# Minibinder variants against a metallo-beta-lactamase domain

A tyrosine on one of the target's loops was the landmark of this site: in the starting model, the binder's third helix lay against its ring. The target was metallo-beta-lactamase domain-containing protein 1 from Hymenoptera, possibly a single domain of it, and the binder was a 68-residue miniprotein. Structures and outcomes alike came from computer prediction, with no assay behind either.

Target sequence: MLDVVVLFNGYSKRLSHNRTDANCTCTLIKGPKTIIVDTMTAWDRERLVEALERHNVQPRNIDYVVCTHGHADHIGNNNLFLNAEHIVGYGVHQGTIFYEKQLQDEDYQLCNGVSITATPGHTYEDVTVLVEAGTGRESVKYAITGDLFEKEEDVADPSLWKEVGTFALRKIQTSSRLRIMKYADYIIPGHGPMFRTNDALIRLLENQTDGE

Starting binder: GRALREFLRKNSKYISPRLRRAIVREYRKARSPLEKNYAVKRLNIFMRLVIKYGFSEDQFIRLLREPQ

Co-folded model of the target and the binder:
């Protein structure tokens, strides 16, 4: 039984031309493996541990840490999870042992119903965690995207993701975004609350891909 | 290095003289064998983007120079 729990909604607020107050969404997946996706900043250590305790999870019992990409607000508490395998973008390691995984070739299955897929765009090695929870007609597909999607509003207003992304990768990011939107019932974005996908959002993304 | 020459040979049909010069210049910034190996891994990731998405030479060069 897979359970997807958003421990903290991400956010982002520009304070001035060169200052932003931001933190990432932090998501816990409970099932055959215990998985945390994005670990916020070092300043969040105590509240992250408290949130995990409320969900009956101790840091030492986390099997996988997945960071959707390596920016500072997504990796800040990786050091708490010393028994886990760490996937940071395309890089995979446990302790000081680094593994070769070919995420550009095939998805990485973490356990039944949970996989990591390459979604380049925000950075050249961003990943998305795909979760299929439940069975049959009650199956729900989640995509934990990191900054592939900043927040729901960035679908209608692409400037919200373009301003913080990688200029050279914008066309690739629109392609990755469309693929994920077509897969998922829910998107858990990097800096906003979870949102439900629908045909109108898909059509907006299709127009952005075709207009490139 | 040897890994860089193999990368350039393997991917020669996608790499103009201008792109080759940019790749070599950015590669030379790596100061250790470990940094050089990582630099080539990054170049292989970028080449897969060229092949899959049709990245332009200007886009590749811009990506080489983007902050991390």
């Amino acid at each position: 039984m897979l359970d997807v729990v958003v421990l903290f909604n991400g956010y982002s607020k520009r304070l001035s031309h060169n200052r932003t107050d931001a933190n990432c969404t932090c998501t816990l997946i409970k099932g055959p493996k215990t998985i945390i996706v994005d670990t916020m900043t070092a300043w969040d250590r105590e509240r992250l541990v408290e949130a995990l305790e409320r969900h009956n999870v101790q840091p030492r019992n986390i099997d996988y840490v997945v960071c959707t990409h390596g920016h500072a607000d997504h990796i800040g508490n990786n050091n708490l999870f010393l028994n886990a395998e760490h996937i940071v973008g395309y890089g995979v390691h446990q302790g000081t042992i680094f593994y070769e995984k070919q995420l550009q070739d095939e998805d990485y299955q973490l356990c039944n119903g949970v996989s990591i897929t390459a979604t380049p765009g925000h950075t050249y090695e961003d990943v998305t965690v795909l979760v299929e929870a439940g069975t049959g007609r009650e199956s729900v597909k989640y995509a934990i995207t990191g900054d592939l999607f900043e927040k729901e509003e960035d679908v209608a207003d692409p400037s919200l993701w373009k301003e913080v992304g990688t200029f050279a990768l914008r066309k690739i990011q629109t392609s990755s975004r469309l693929r994920i939107m077509k897969y998922a019932d829910y998107i858990i974005p990097g800096h906003g609350p979870m949102f439900r996908t629908n045909d109108a959002l898909i059509r907006l993304l299709e127009n952005q891909t075709d207009g490139e | 290095g040897r890994a860089l020459r193999e990368f350039l040979r393997k991917n020669s049909k996608y790499i103009s003289p201008r792109l080759r010069r940019a790749i070599v210049r950015e590669y030379r910034k790596a100061r250790s064998p470990l940094e050089k190996n990582y630099a080539v891994k990054r170049l292989n990731i970028f080449m897969r983007l060229v092949i899959k998405y049709g990245f332009s030479e200007d886009q590749f060069i811009r990506l080489l120079r983007e902050p991390q």

That tyrosine, Y124, met R42, I45 and F46 of binder helix 3. Further along the helix, R48 paired with target D105, while L49 and Y53 reached target I172. From helix 4, R62 and L63 covered the target loop spanning F167 to L169.

## Round 1: N37Y and F55Y

Together, N37Y and F55Y ranked better than the start, making this the best design so far. In helix 3, Y37 grazed target E100, where the asparagine had lacked a steady partner. In the loop before helix 4, F55 had rested against target L169 and I172; tyrosine kept I172 and hydrogen-bonded to the A168 backbone. Binder Y53 also gained a backbone hydrogen bond to target K171. The added polar contacts may have helped, but neither mutation was tested alone.

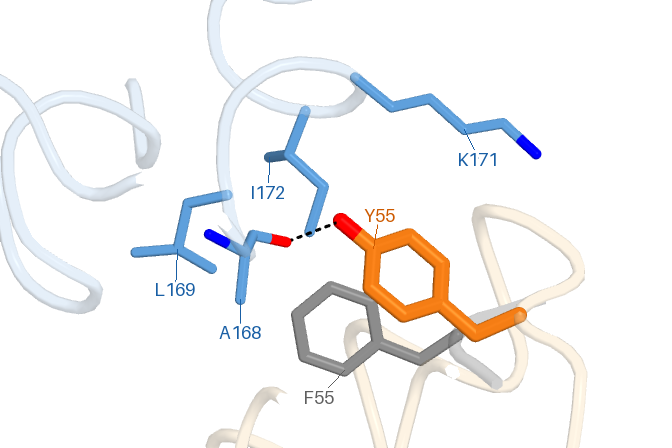
F55Y, with the old side chain in gray, the new one in orange, and target A168, L169, K171 and I172 in blue. Dashes in these pictures mark polar contacts in a single prediction; only those that persist from model to model count as bonds in the text.

## Round 2: R48W and L64I

The pair R48W and L64I was predicted to destabilize the complex severely and was dropped. Tryptophan reached target Y90 and P120 and hydrogen-bonded to the Q104 backbone, but gave up the salt bridge to D105. Binder I45 also lost its hold on Q104, so the bulky ring probably cost more than it added. Position 64, in helix 4, made no lasting target contact either way, though an effect on the binder's fold remained possible.

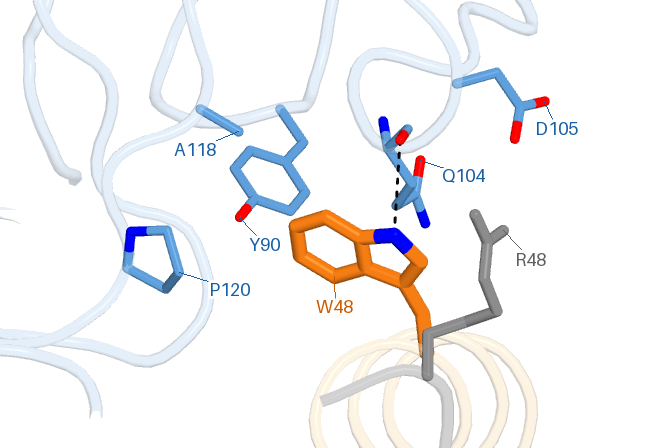
R48W beside target Y90, Q104, D105, A118 and P120.

## Round 3: R48K and Y55L

With R48K and Y55L, the binder scored above the best design so far, and both mutations were carried forward alongside Y37. Lysine preserved the positive charge, the salt bridge to target D105 and the contact with Q104. Leucine lost the hydrogen bond to target A168 and only skimmed that surface. Elsewhere, binder Y53 reached target P120, Q59 met A168, and Q68 hydrogen-bonded to Y124. The gain may therefore have come from the surrounding interface settling differently.

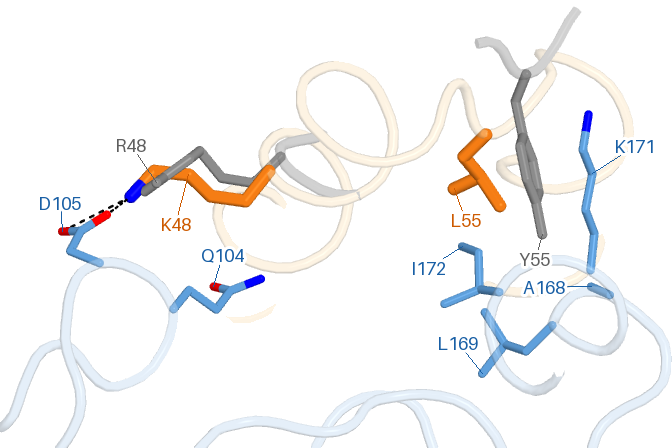
Y55L and R48K with target Q104, D105, A168, L169 and I172.

## Round 4: K48L and L63E

Combining K48L with L63E was predicted to be strongly deleterious, and neither was kept. The binder could not be placed reliably, leaving only the old contacts to reason from. Leucine could not replace the salt bridge to target D105, and glutamate put a charge where L63 had covered the nonpolar target residues A168 and L169. Either could have been responsible.

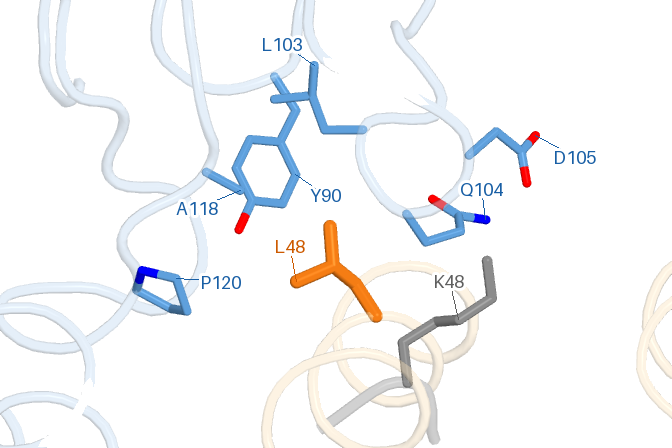
K48L shown with target Y90, Q104, D105 and P120.

## Round 5: F46V and R62L

The variant carrying F46V and R62L ranked worse and was set aside. Valine, much shorter than phenylalanine, no longer reached target Y124, whereas L62 still lay against target F167 and A168 as arginine had. The lost ring contact seemed the likelier cause, although binder Y37, Y53 and Q59 also lost interactions, and E66 and Q68 gained some.

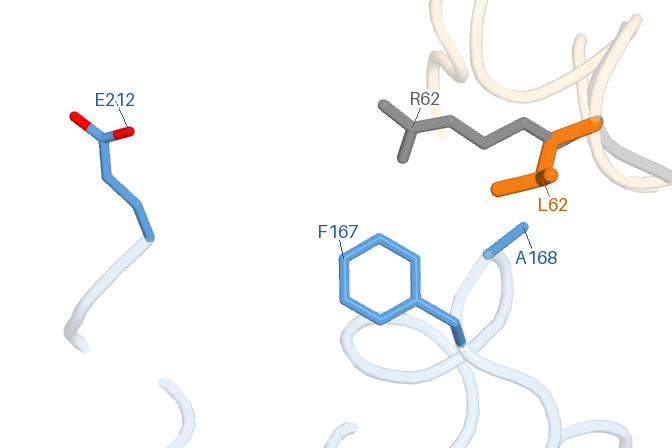
R62L next to target F167, A168 and E212.

## Round 6: L49V and Y53F

L49V with Y53F was expected to reduce affinity sharply, so the round 3 design stayed. No trustworthy arrangement of the complex emerged. Previously, L49 had bridged target P120 and I172, and Y53 had touched both as well as S175. Shortening the leucine may have left a gap, valine suits helices less well, and phenylalanine lacks the hydroxyl; these effects could not be separated.

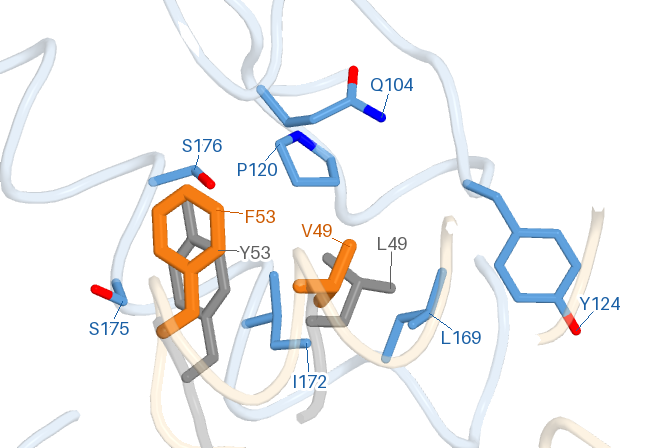
Y53F and L49V shown with target P120, I172, S175 and nearby residues.

## Round 7: Q68R

On its own, Q68R was predicted to be neutral and was not retained. Glutamine at the binder's C-terminus had hydrogen-bonded to target Y124, while arginine merely brushed it. That bond apparently mattered little, as is common at a mobile chain end.

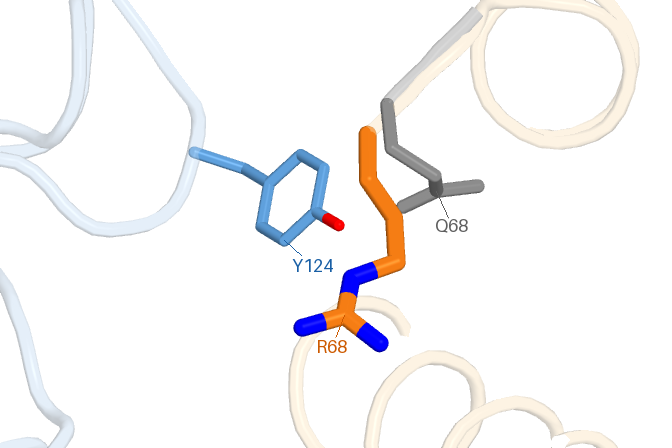
Q68R beside target Y124.

## Round 8: F46K

The single mutation F46K scored far below the best design so far and was discarded. Lysine still lay against target Y124, but a flexible, charged chain was probably a poor substitute for a flat aromatic face. Binder Y53 also parted from target P120, Q59 left A168, and Q68 lost its hydrogen bond, suggesting a disturbance well beyond position 46.

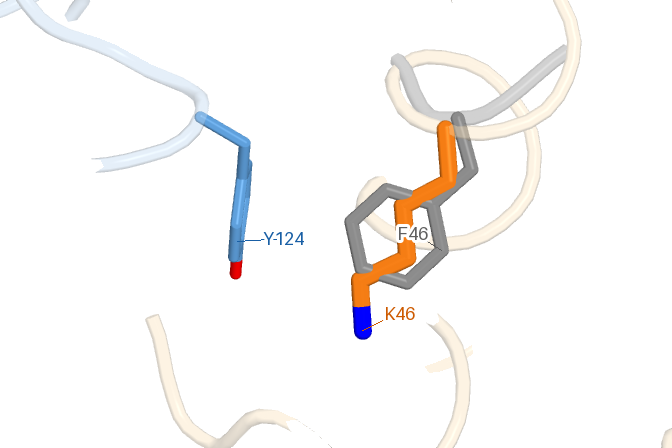
F46K with target Y124.

## Round 9: I45N and E66D

Introducing I45N and E66D was predicted to destabilize the complex, and both were left behind. N45 kept the backbone hydrogen bond to target Q104 and still touched Y90 and Y124, but no longer nestled against Q104. In the binder's tail, D66 lost the faint contacts with target T166 and A168, and Q68 lost its bond to Y124 as P67 moved against that ring. A looser fit at Q104 or the rearranged tail could have explained the drop.

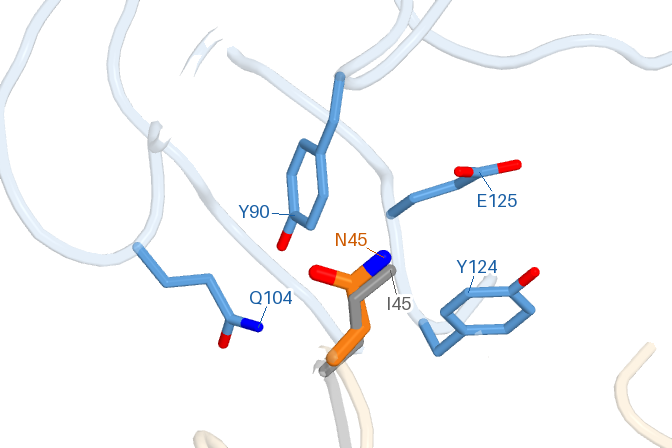
I45N among target Y90, Q104, Y124 and E125.

## Round 10: I45S and R62Q

I45S and R62Q together ranked about level with the best design so far and did not replace it. Serine gave up target Y90 but kept Y124 and the backbone hydrogen bond, and formed a further hydrogen bond to Q104. Q62 held target A168 while losing F167, and binder K48 gained a hydrogen bond to target Q102. New polar contacts plausibly offset the lost packing.

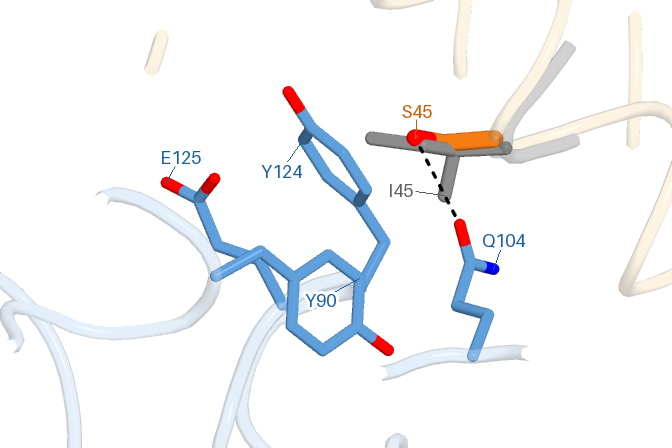
I45S with target Y90, Q104, Y124 and E125.

## Round 11: N44T and K48N

The helix 3 mutations N44T and K48N were expected to leave affinity about unchanged and were not adopted. Position 44 remained at the fringe of target Q104. N48 lost the salt bridge to D105 but stayed against Q104 and hydrogen-bonded to it. A positive charge thus seemed dispensable here when another polar interaction took its place.

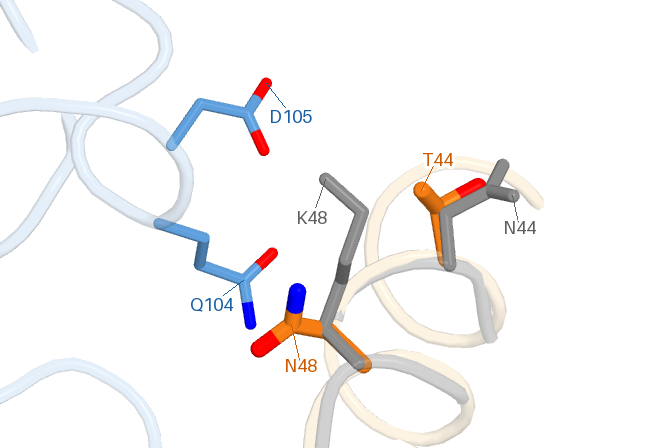
K48N and N44T near target Q104 and D105.

## Round 12: I45L and L63F

Pairing I45L with L63F ranked far worse, and the pair was rejected. The modelled placement was too uncertain to show new contacts. Both mutations preserved hydrophobicity, which pointed to shape: leucine may have fitted poorly among target Y90, Q104 and Y124, or phenylalanine may have crowded A168 and L169.

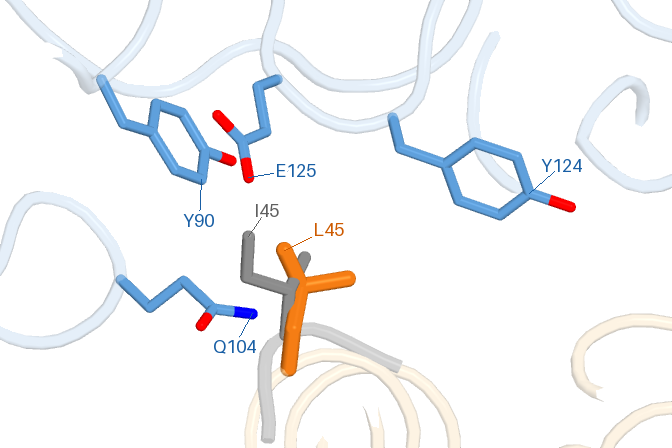
I45L shown with target Y90, Q104, Y124 and E125.

## Round 13: L55E and L63D

For L55E with L63D, the predicted effect was heavily deleterious, so both leucines stayed. Again the binder found no reliable position. The leucines had faced the nonpolar patch of target A168, L169 and I172, where burying carboxylates would probably be costly. Every replacement of L63 had fared badly, though always in company with another mutation.

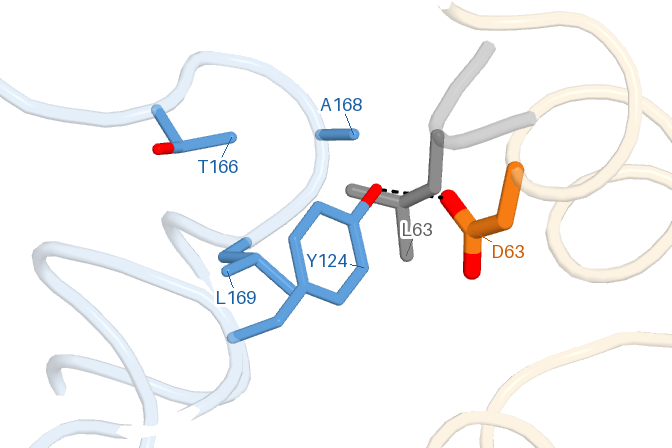
L63D shown with target Y124, T166, A168 and L169.

## Round 14: Q59N

Q59N alone was predicted to be beneficial and gave the new best design so far. This helix 4 residue rested on target A168 before and after, so the contacts did not explain the gain. The shorter amide may simply have fitted more comfortably.

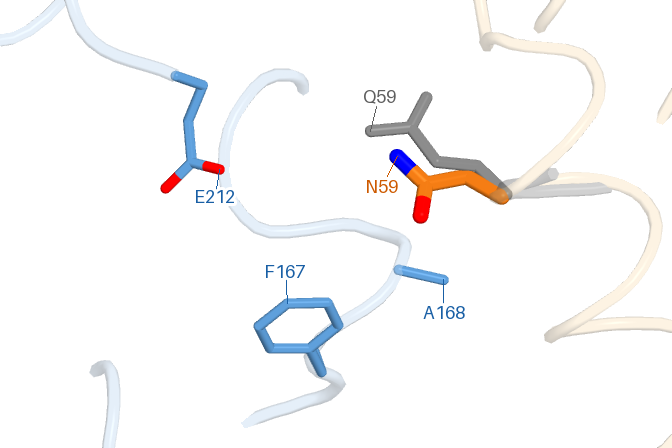
Q59N beside target F167, A168 and E212.

## Round 15: F46W and N59V

With F46W and N59V, the design scored far below that of round 14, and neither mutation was kept. W46 still met target Y124, and V59 still met A168. However, binder K52 lost its hydrogen bond to the Q104 backbone, L55 left target I172, and L63 left A168. The larger ring or the branched valine may have shifted the binder enough to loosen these contacts.

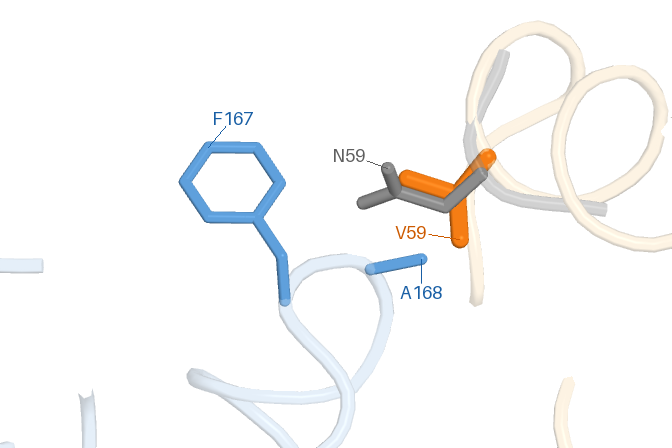
N59V next to target F167 and A168.

## What the target favored

The best design overall came from round 14. It differed from the start by N37Y, R48K, F55L and Q59N, ranked far better, and had a confidently predicted interface.

Final binder: GRALREFLRKNSKYISPRLRRAIVREYRKARSPLEKYYAVKRLNIFMKLVIKYGLSEDNFIRLLREPQ

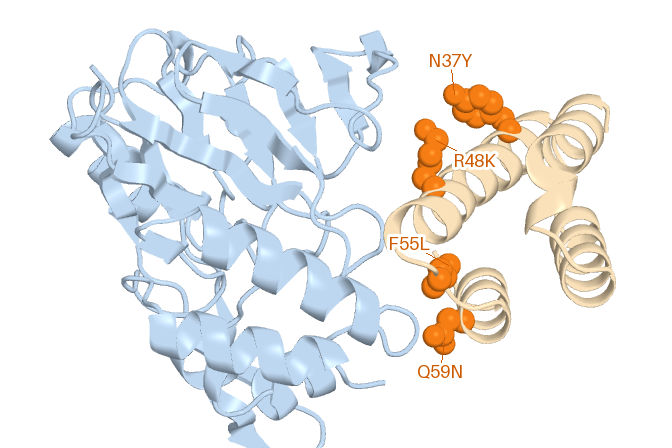
The final complex, with the target in pale blue, the binder in pale orange, and side chains that differ from the start as orange spheres.

The predictions favored a binder whose helix 3 surrounded target Y124 with R42, I45 and F46, and covered P120 and I172 with L49 and Y53. The evidence was clearest for phenylalanine at 46. Position 45 took isoleucine or, in one paired variant, a hydrogen-bonding serine. Position 48 did best with a polar partner for target Q104 or D105, such as lysine or asparagine, while Y37 reached target E100.

Across the target surface from F167 to I172, the preferred binder residues were leucines at 55 and 63, asparagine at 59, and arginine or glutamine at 62. The predictions argued directly against lysine at 46. Less certainly, because the mutations came in pairs, they disfavored acids at 55 or 63, extra bulk at 46 or 63, valine at 46 or 59, leucine or asparagine at 45, hydrophobic residues at 48, and trimming L49 and Y53.